# Fitting a nanobody to a polyketide cyclase-like protein, step by step

The target is a putative polyketide cyclase/dehydrase and lipid transport protein from *Methylocella tundrae*; the sequence used may be one domain of it. The binder is a nanobody of 122 residues. Both are numbered sequentially along the chains shown here, not by an antibody scheme.

Target sequence: MPGFSAQIEIKAPAAEVFAFVSDINDMPRYLPTVEKANWSGEDRVHLEGAANGRPYAVDGRLHIDADAMQMSWGSLERESYHGELQVFETDEGSELACRIEFQPHLQTMENLAGAAVPDADFIKAKLDAVLRAAKQAVESQRKAAAGEGELEPANKGDYKLVF

Starting binder sequence: QVQLQESGGGLVQAGGSLRLSCAASGNTERIRVMGWYRQAPGKEREFVAGIRYFGETGYADSVKGRFTISRDNAKNTVYLQMNSLKPEDTAVYYCAVKRKAGSSFGGGYDYWGQGTQVTVSS

The predicted pose of the binder on its target:
């Protein structure tokens, strides 16, 4: 299926990377538009946050397969948005890979508050930024545990890449 | 611990098409990158195409627009559709995979197949 994919290498064990990205309480640390996440049922989450200064609240599907180190998410009913991530072991740590797929005109209508009509380069850049934030958060936690640095705060976002 | 078996090679006239397949077996969990290399007699083995787990592809300049790589993660299988074949495409084609080595398309592949001959007659 057409969509957007990205990957990033993270200098941390795969289990630690997956534990971080799959904990809904850590979502605000790498998803810039997410401020709060709560489980609202089996494989169901409620997200609250802001995109480009506009608050939102949305429910979505979230499935975690810890044995496979795989997570998938999407809109509850219509397939307007779907995403998945996979964590791999590597010789130097881990690779976090992800893919998202959505109907851009529907997402643009939902983000009327100020996003220009997104093109492919814009969406890819935002996906890359999410992966960089996850890398920085995980690697900063390891540095803090080793006494080398401070944890970085989450960045504010201007485009919602969630449900 | 990963075994790779190529298939689909053969003899074809210039301008023709072939589709190569390579199935991975053994410890195939989380194969990150699958790729194709080729080696003509008397030449160095060269990168042809690679594909990441979620489908990002890379191609050698000599095959761009003519060859298409794809993969089926459920079957741990990679394909190479070769169109508009030329005599200079004649080579043994090797399948390769990465599980733990780096993320680039070139170099550093962990496991290799035995190869399949592709011969393009003029």
């Amino acid at each position: 299926m057409p969509g957007f994919s990205a990957q990033i290498e993270i200098k941390a064990p795969a289990a630690e990377v997956f534990a971080f990205v799959s904990d809904i309480n850590d979502m605000p640390r790498y998803l810039p538009t997410v401020e709060k996440a709560n489980w609202s049922g089996e494989d169901r989450v409620h997200l609250e946050g802001a995109a480009n200064g506009r608050p939102y609240a949305v429910d979505g599907r979230l499935h975690i397969d810890a044995d496979a180190m795989q997570m998938s998410w999407g809109s509850l009913e219509r397939e307007s948005y779907h995403g998945e991530l996979q964590v791999f072991e590597t010789d130097e740590g881990s690779e976090l890979a992800c893919r998202i797929e959505f109907q851009p005109h529907l997402q643009t209508m939902e983000n009327l508050a100020g996003a220009a009509v997104p093109d492919a380069d814009f969406i890819k850049a935002k996906l890359d930024a999410v992966l960089r934030a996850a890398k920085q958060a995980v690697e900063s936690q390891r540095k803090a545990a080793a006494g080398e640095g401070e944890l970085e705060p989450a960045n504010k976002g201007d485009y919602k890449l969630v449900f | 611990q990963v075994q790779l078996q190529e298939s689909g090679g053969g003899l074809v006239q210039a301008g023709g098409s072939l589709r190569l397949s390579c199935a991975a077996s053994g410890n195939t969990e989380r194969i990150r990158v699958m790729g194709w290399y080729r080696q003509a007699p008397g030449k160095e083995r060269e990168f042809v195409a690679g594909i990441r787990y979620f489908g990002e592809t890379g191609y050698a300049d000599s095959v761009k627009g003519r060859f298409t790589i794809s993969r089926d993660n459920a079957k741990n299988t990679v394909y190479l559709q070769m169109n508009s074949l030329k005599p200079e495409d004649t080579a043994v084609y090797y399948c390769a995979v990465k599980r733990k080595a780096g993320s680039s398309f070139g170099g550093g592949y962990d496991y290799w197949g035995q190869g399949t001959q592709v011969t393009v007659s003029s």

The structures and binding outcomes described here all came from a prediction model; nothing was measured in a laboratory.

## The site

The nanobody sat against a strand-rich face of the target, with D67 and A68 at its helical edge. F88 offered a greasy surface, while E84, E89, D91 and E95 made much of the neighborhood acidic.

In the starting model, binder R30 and R32 approached from CDR1, R52, Y53, F54 and E56 from CDR2, and K100 and S103 from CDR3. Each step below changed the current lead. A variant predicted to bind better became the new lead; otherwise the lead stayed as it was.

## CDR2 and its charged neighbor in CDR3

The first step was Y53W, and this variant's predicted affinity was far lower than the current lead's. Binder Y53 had packed against target Q86 and F88. With W53, the model gave no dependable placement for the side chain. Tryptophan is bulkier than tyrosine and lacks its hydroxyl, so a poorer fit is a plausible reason.

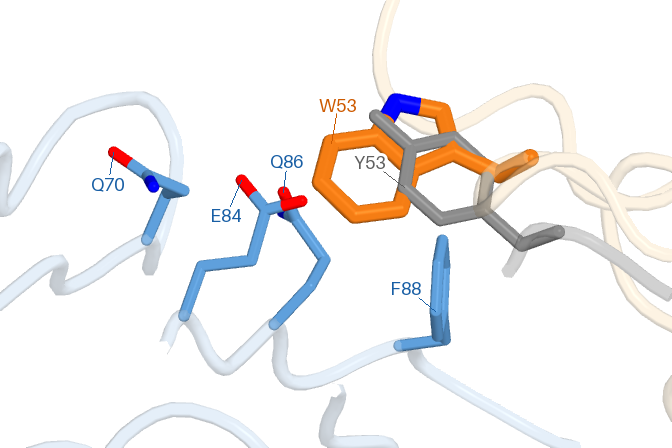
Close-up of Y53W, with the old side chain in gray, the new one in orange and target residues Q70, E84, Q86 and F88 in blue. Here and below, any dashes link polar atoms that lie close in one sampled model; some don't hold up in repeat predictions, and the text doesn't count them.

The next step paired E56N + K100N. Carrying both, the binder was predicted to form a much weaker interaction with the target than the lead did. E56 had hydrogen-bonded to target Q7. K100 had formed a salt bridge with E89, packed on E89 and T90, and shared a backbone-to-backbone hydrogen bond with D91. Neither asparagine was placed with confidence. Losing the positive charge at 100 beside acidic residues may have hurt, but the pairing hides each change's share.

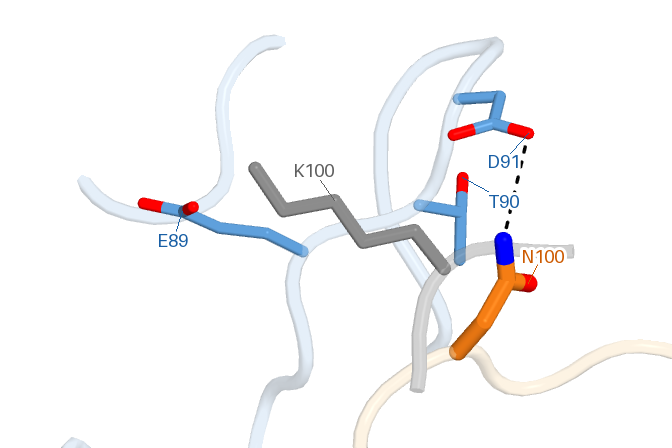
Close-up of K100N, with target residues E89, T90 and D91.

## The base of CDR3 and the CDR1 tip

R99S came next. In the modelled complex, this variant bound far less favorably than the lead. Binder R99 had only grazed target E89, and S99 had no reliable position. So slight a contact explains little by itself, though serine does remove a positive charge from an acidic area.

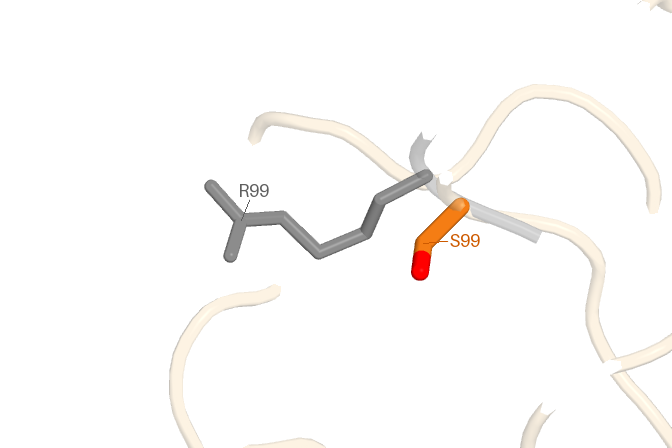
Close-up of R99S, where no target residue is close enough to be drawn.

The following step combined R32H + R99K, and the prediction was a binder likely tighter than the lead. Binder R32 had made a salt bridge with target E95 and packed on F88, T90 and E95. H32 kept the F88 packing and hydrogen-bonded to E95, while K99 lightly touched F88. Elsewhere, Y53 gained a hydrogen bond to E84, R30 packed on A68, and K100 moved its salt bridge from E89 to D91. R52 and E56 lost their contacts with Q7. Histidine's smaller, aromatic side chain may suit the spot beside F88, but the two changes were not separated. Both were carried forward.

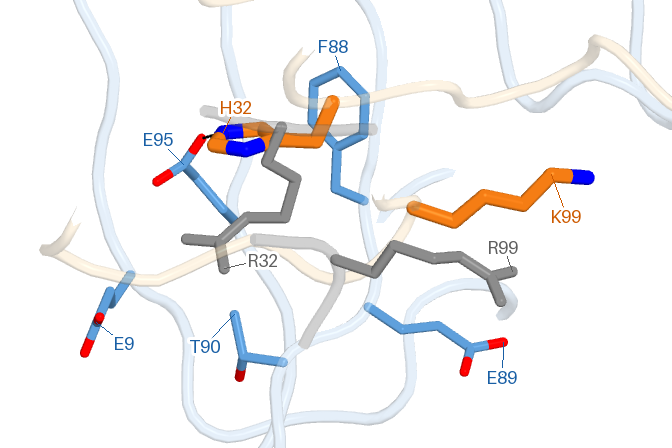
Close-up of R32H + R99K, with target residues E9, F88, E89, T90 and E95.

## Where CDR1 and CDR2 meet the strands

R30V + F54G was then tried, and it would seem from the prediction that the pair left affinity for the target much lower. Binder R30 had hydrogen-bonded to the backbone of target D67 and packed on A68, M69 and F88. F54 had packed across E84, L85, A97, C98 and the target's own R99. Neither replacement settled into a trustworthy position. Valine removes a charge and glycine an entire side chain, so lost contact is a reasonable suspicion, with the blame unassigned.

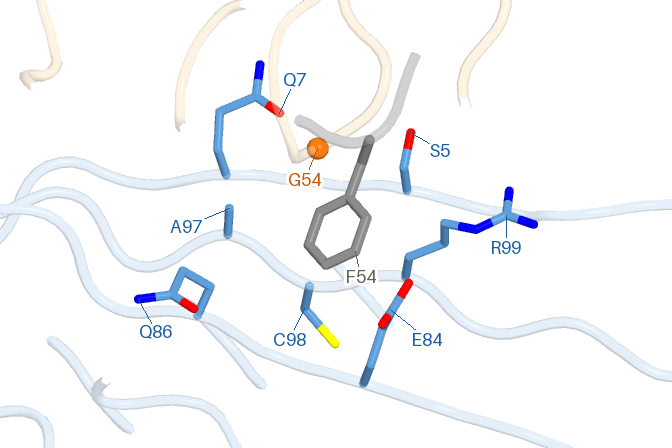
Close-up of F54G, with target residues S5, Q7, E84, Q86, A97, C98 and R99.

## The two ends of CDR3

The next step was K99I. Per the model, it probably lowered affinity for the target by a wide margin. Binder K99 had brushed F88, and I99 could not be placed confidently. Isoleucine, like serine before it, lacks a positive charge, which may matter more near these acidic residues than the faint contact suggests.

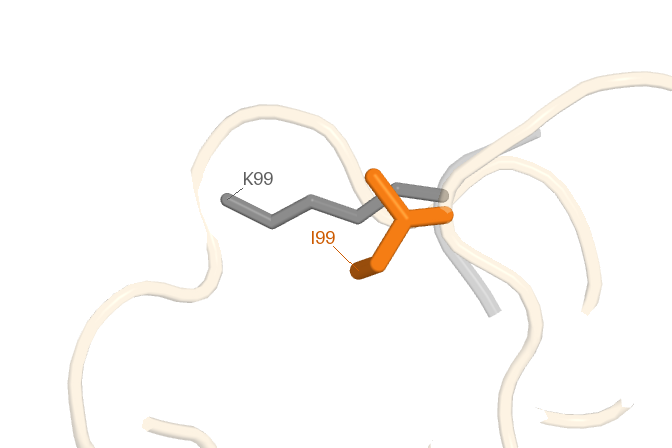
Close-up of K99I, where no target residue is close enough to be drawn.

G107E followed, and its predicted affinity was higher than the lead's. Neither G107 nor E107 held a steady contact with the target, so the contacts do not explain the gain. Because this change was made alone, the predicted benefit does belong to it. E107 joined the lead.

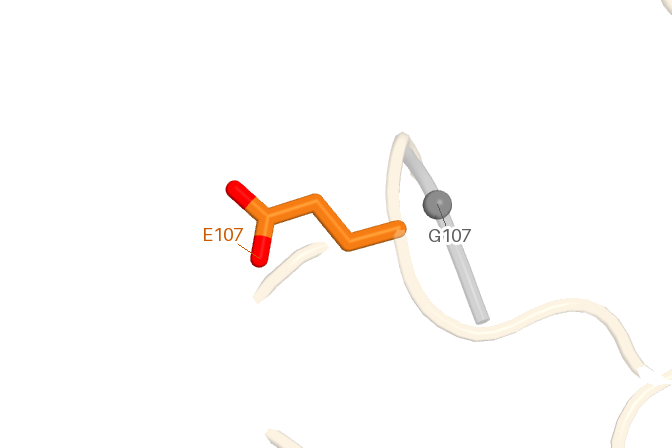
Close-up of G107E, where no target residue is close enough to be drawn.

## The phenylalanine of CDR2

F54W + A101S came next, and the variant was predicted to form a far weaker interaction with the target than the lead. Binder F54 had covered target E84, L85, Q86, A97, C98 and R99. A101 had shared a backbone-to-backbone hydrogen bond with E89 and packed on E95. The model was unsure of both new residues. Tryptophan may be too large for the space phenylalanine filled, though the serine could have contributed.

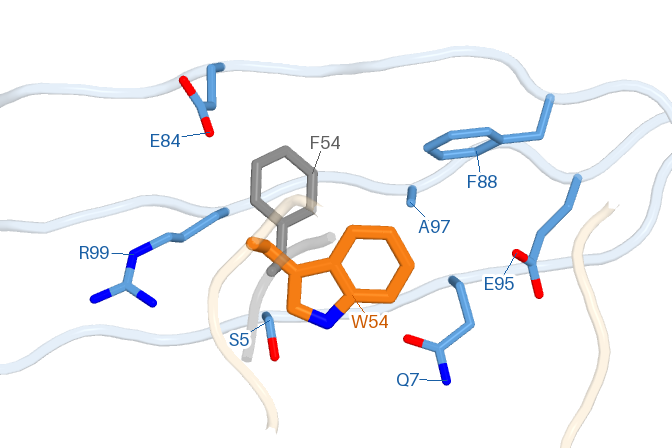
Close-up of F54W, with target residues S5, Q7, E84, F88, E95, A97 and R99.

F54P tested the position alone. In the modelled complex, it bound far less favorably than the lead. The same broad set of phenylalanine contacts was at stake, and P54 had no dependable pose. Proline is smaller and has no aromatic ring, so it probably cannot cover the same surface.

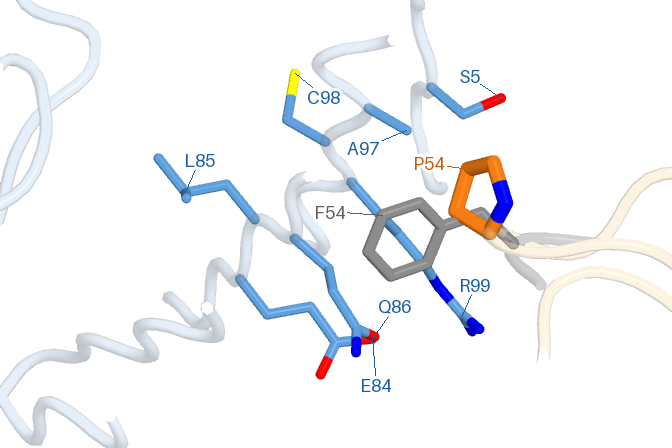
Close-up of F54P, with target residues S5, E84, L85, Q86, A97, C98 and R99.

## The CDR1 edge and its neighbors

The next pair was E29N + R52K, and the variant was predicted to be a likely tighter binder than the lead. Binder N29 packed on target A68 just as E29 had. R52 had lacked a steady contact, while K52 lightly touched Q7. Asparagine removes a negative charge close to acidic D67, which may have eased repulsion, but the pair was not split. Both changes were kept.

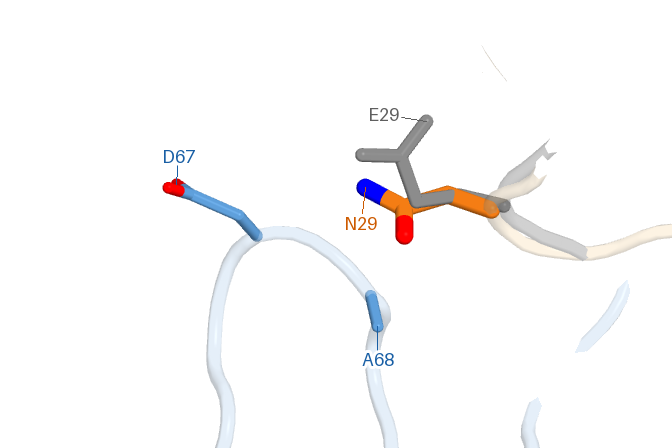
Close-up of E29N, with target residues D67 and A68.

I31L + E56R was the following step, and it would seem from the prediction that affinity for the target dropped sharply. Yet L31 grazed F88 as I31 had, and R56 grazed Q7 as E56 had. Binder R30 gained a hydrogen bond to the backbone of A68 but lost its packing there. These modest shifts do not account for so large a predicted loss.

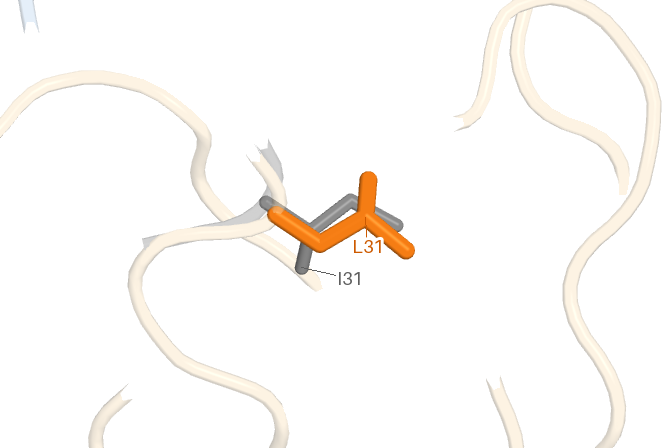
Close-up of I31L, where no target residue is close enough to be drawn.

Next came R30K + I31M. Per the model, the pair probably did not alter affinity for the target. K30 kept packing on A68 but lost R30's hydrogen bond to the D67 backbone and its packing on M69. M31 still lightly touched F88. Lysine preserves the positive charge, which may be why the exchange was tolerated. The lead was unchanged.

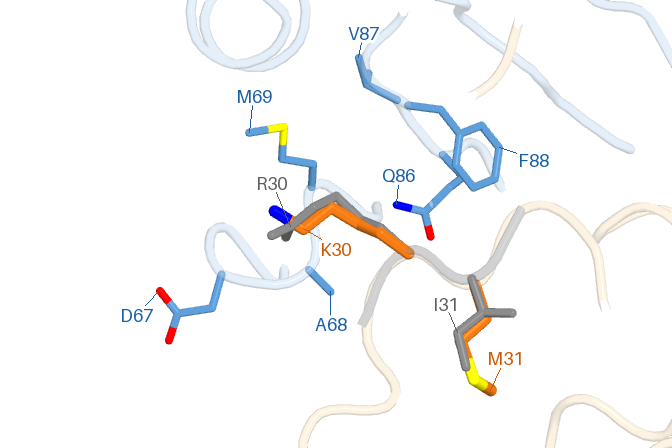
Close-up of R30K + I31M, with target residues D67, A68, M69, Q86, V87 and F88.

R30K was then tried alone, and its predicted affinity roughly matched the lead's. K30 packed on A68 and M69 as arginine had, without the hydrogen bond to D67. That bond therefore looks dispensable in the model, at least when the charge and packing remain. R30 stayed in the lead.

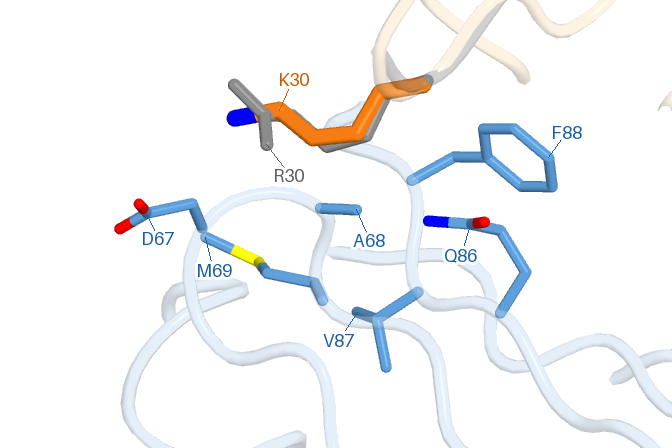
Close-up of R30K, with target residues D67, A68, M69, Q86, V87 and F88.

## CDR3 position 99 again

With K99W, the binder was predicted to form a much weaker interaction with the target than the lead did. Binder K99 had only skimmed F88 and E89, and W99 was not confidently placed. Tryptophan is large and uncharged, so the missing positive charge is again a possible reason.

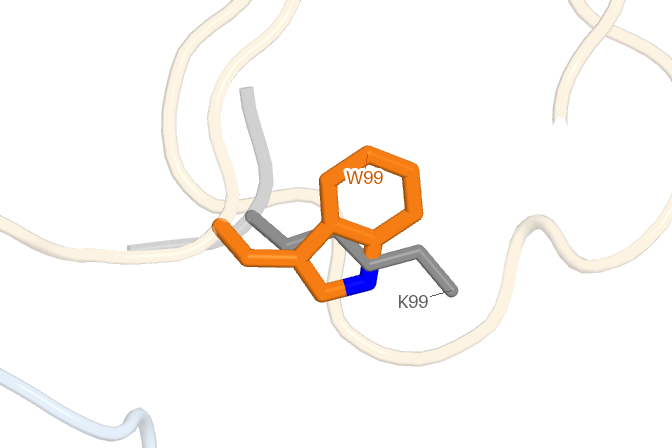
Close-up of K99W, where no target residue is close enough to be drawn.

## The neighboring aromatics of CDR2

Y53H + F54Y changed both aromatics. In the modelled complex, this variant bound less favorably than the lead, a plain loss rather than a drastic one. H53 kept its packing on F88 but lost Y53's hydrogen bond to E84 and packing on E84 and Q86. Y54 gained a hydrogen bond to E84 and kept most of F54's packing, except on L85. The new bond evidently did not make up for the pair's predicted cost, perhaps because histidine covers less surface than tyrosine.

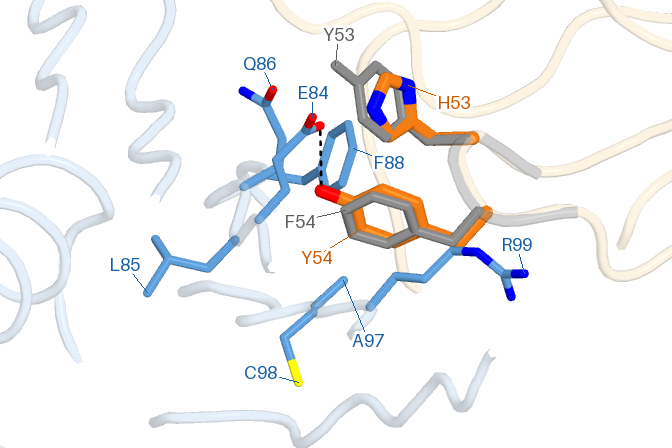
Close-up of Y53H + F54Y, with target residues E84, L85, Q86, F88, A97, C98 and R99.

## The CDR1 tip again

N29S + I31S was next, and the variant was predicted to be a likely much looser binder than the lead. S29 only skimmed A68 and Q86, where N29 had packed on A68. S31 still grazed F88. Elsewhere, R30 lost its packing on M69 and F54 lost its packing on Q86. Serine is smaller than either residue it replaced, which may have loosened this edge, but the two effects cannot be separated.

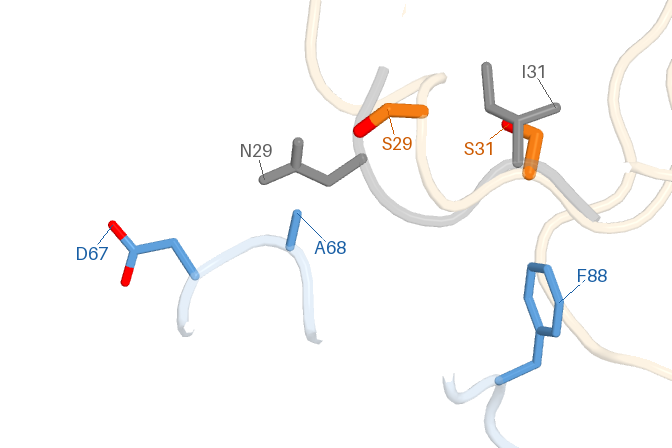
Close-up of N29S + I31S, with target residues D67, A68 and F88.

## The final design

The overall best was the lead formed by E29N + R52K, which also carried R32H, R99K and G107E. It was predicted to bind far better than the starting design, through a confidently modelled interface.

Final binder sequence: QVQLQESGGGLVQAGGSLRLSCAASGNTNRIHVMGWYRQAPGKEREFVAGIKYFGETGYADSVKGRFTISRDNAKNTVYLQMNSLKPEDTAVYYCAVKKKAGSSFGEGYDYWGQGTQVTVSS

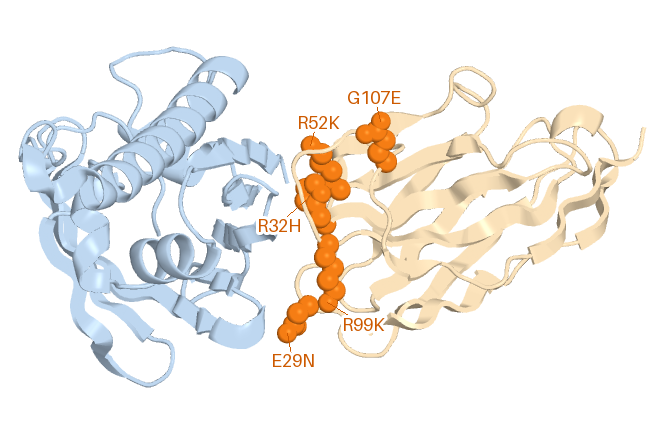
The whole final complex, with the target in pale blue, the binder in pale orange and the side chains that differ from the start as orange spheres.

## What this target wants from a binder

The predictions favor an aromatic anchor in CDR2. Phenylalanine at 54 covers the strand surface from E84 to Q86 and A97 to R99. Proline alone was costly there, and glycine, tryptophan and tyrosine all lost in combinations. Beside it, tyrosine at 53 suits F88, Q86 and E84; tryptophan alone did badly, and histidine lost as part of a pair.

They also favor positive charge facing the acidic surface. At 99, serine, isoleucine and tryptophan each failed alone, while arginine and lysine both appeared in leads. At 30, lysine matched arginine. Lysine at 100 can pair with D91, though its replacement was tested only alongside E56N.

On the CDR1 side, histidine at 32 can meet both F88 and E95, and asparagine at 29 can pack on A68, but each arrived with a partner change. Isoleucine at 31 is the cautious choice: methionine was tolerated beside R30K, while leucine and serine appeared only in losing pairs. Glutamate at 107 helped for reasons the contacts do not show.

What to avoid, on these predictions, is shrinking or swapping the residue at 54, enlarging the one at 53, or removing the positive charge at 99.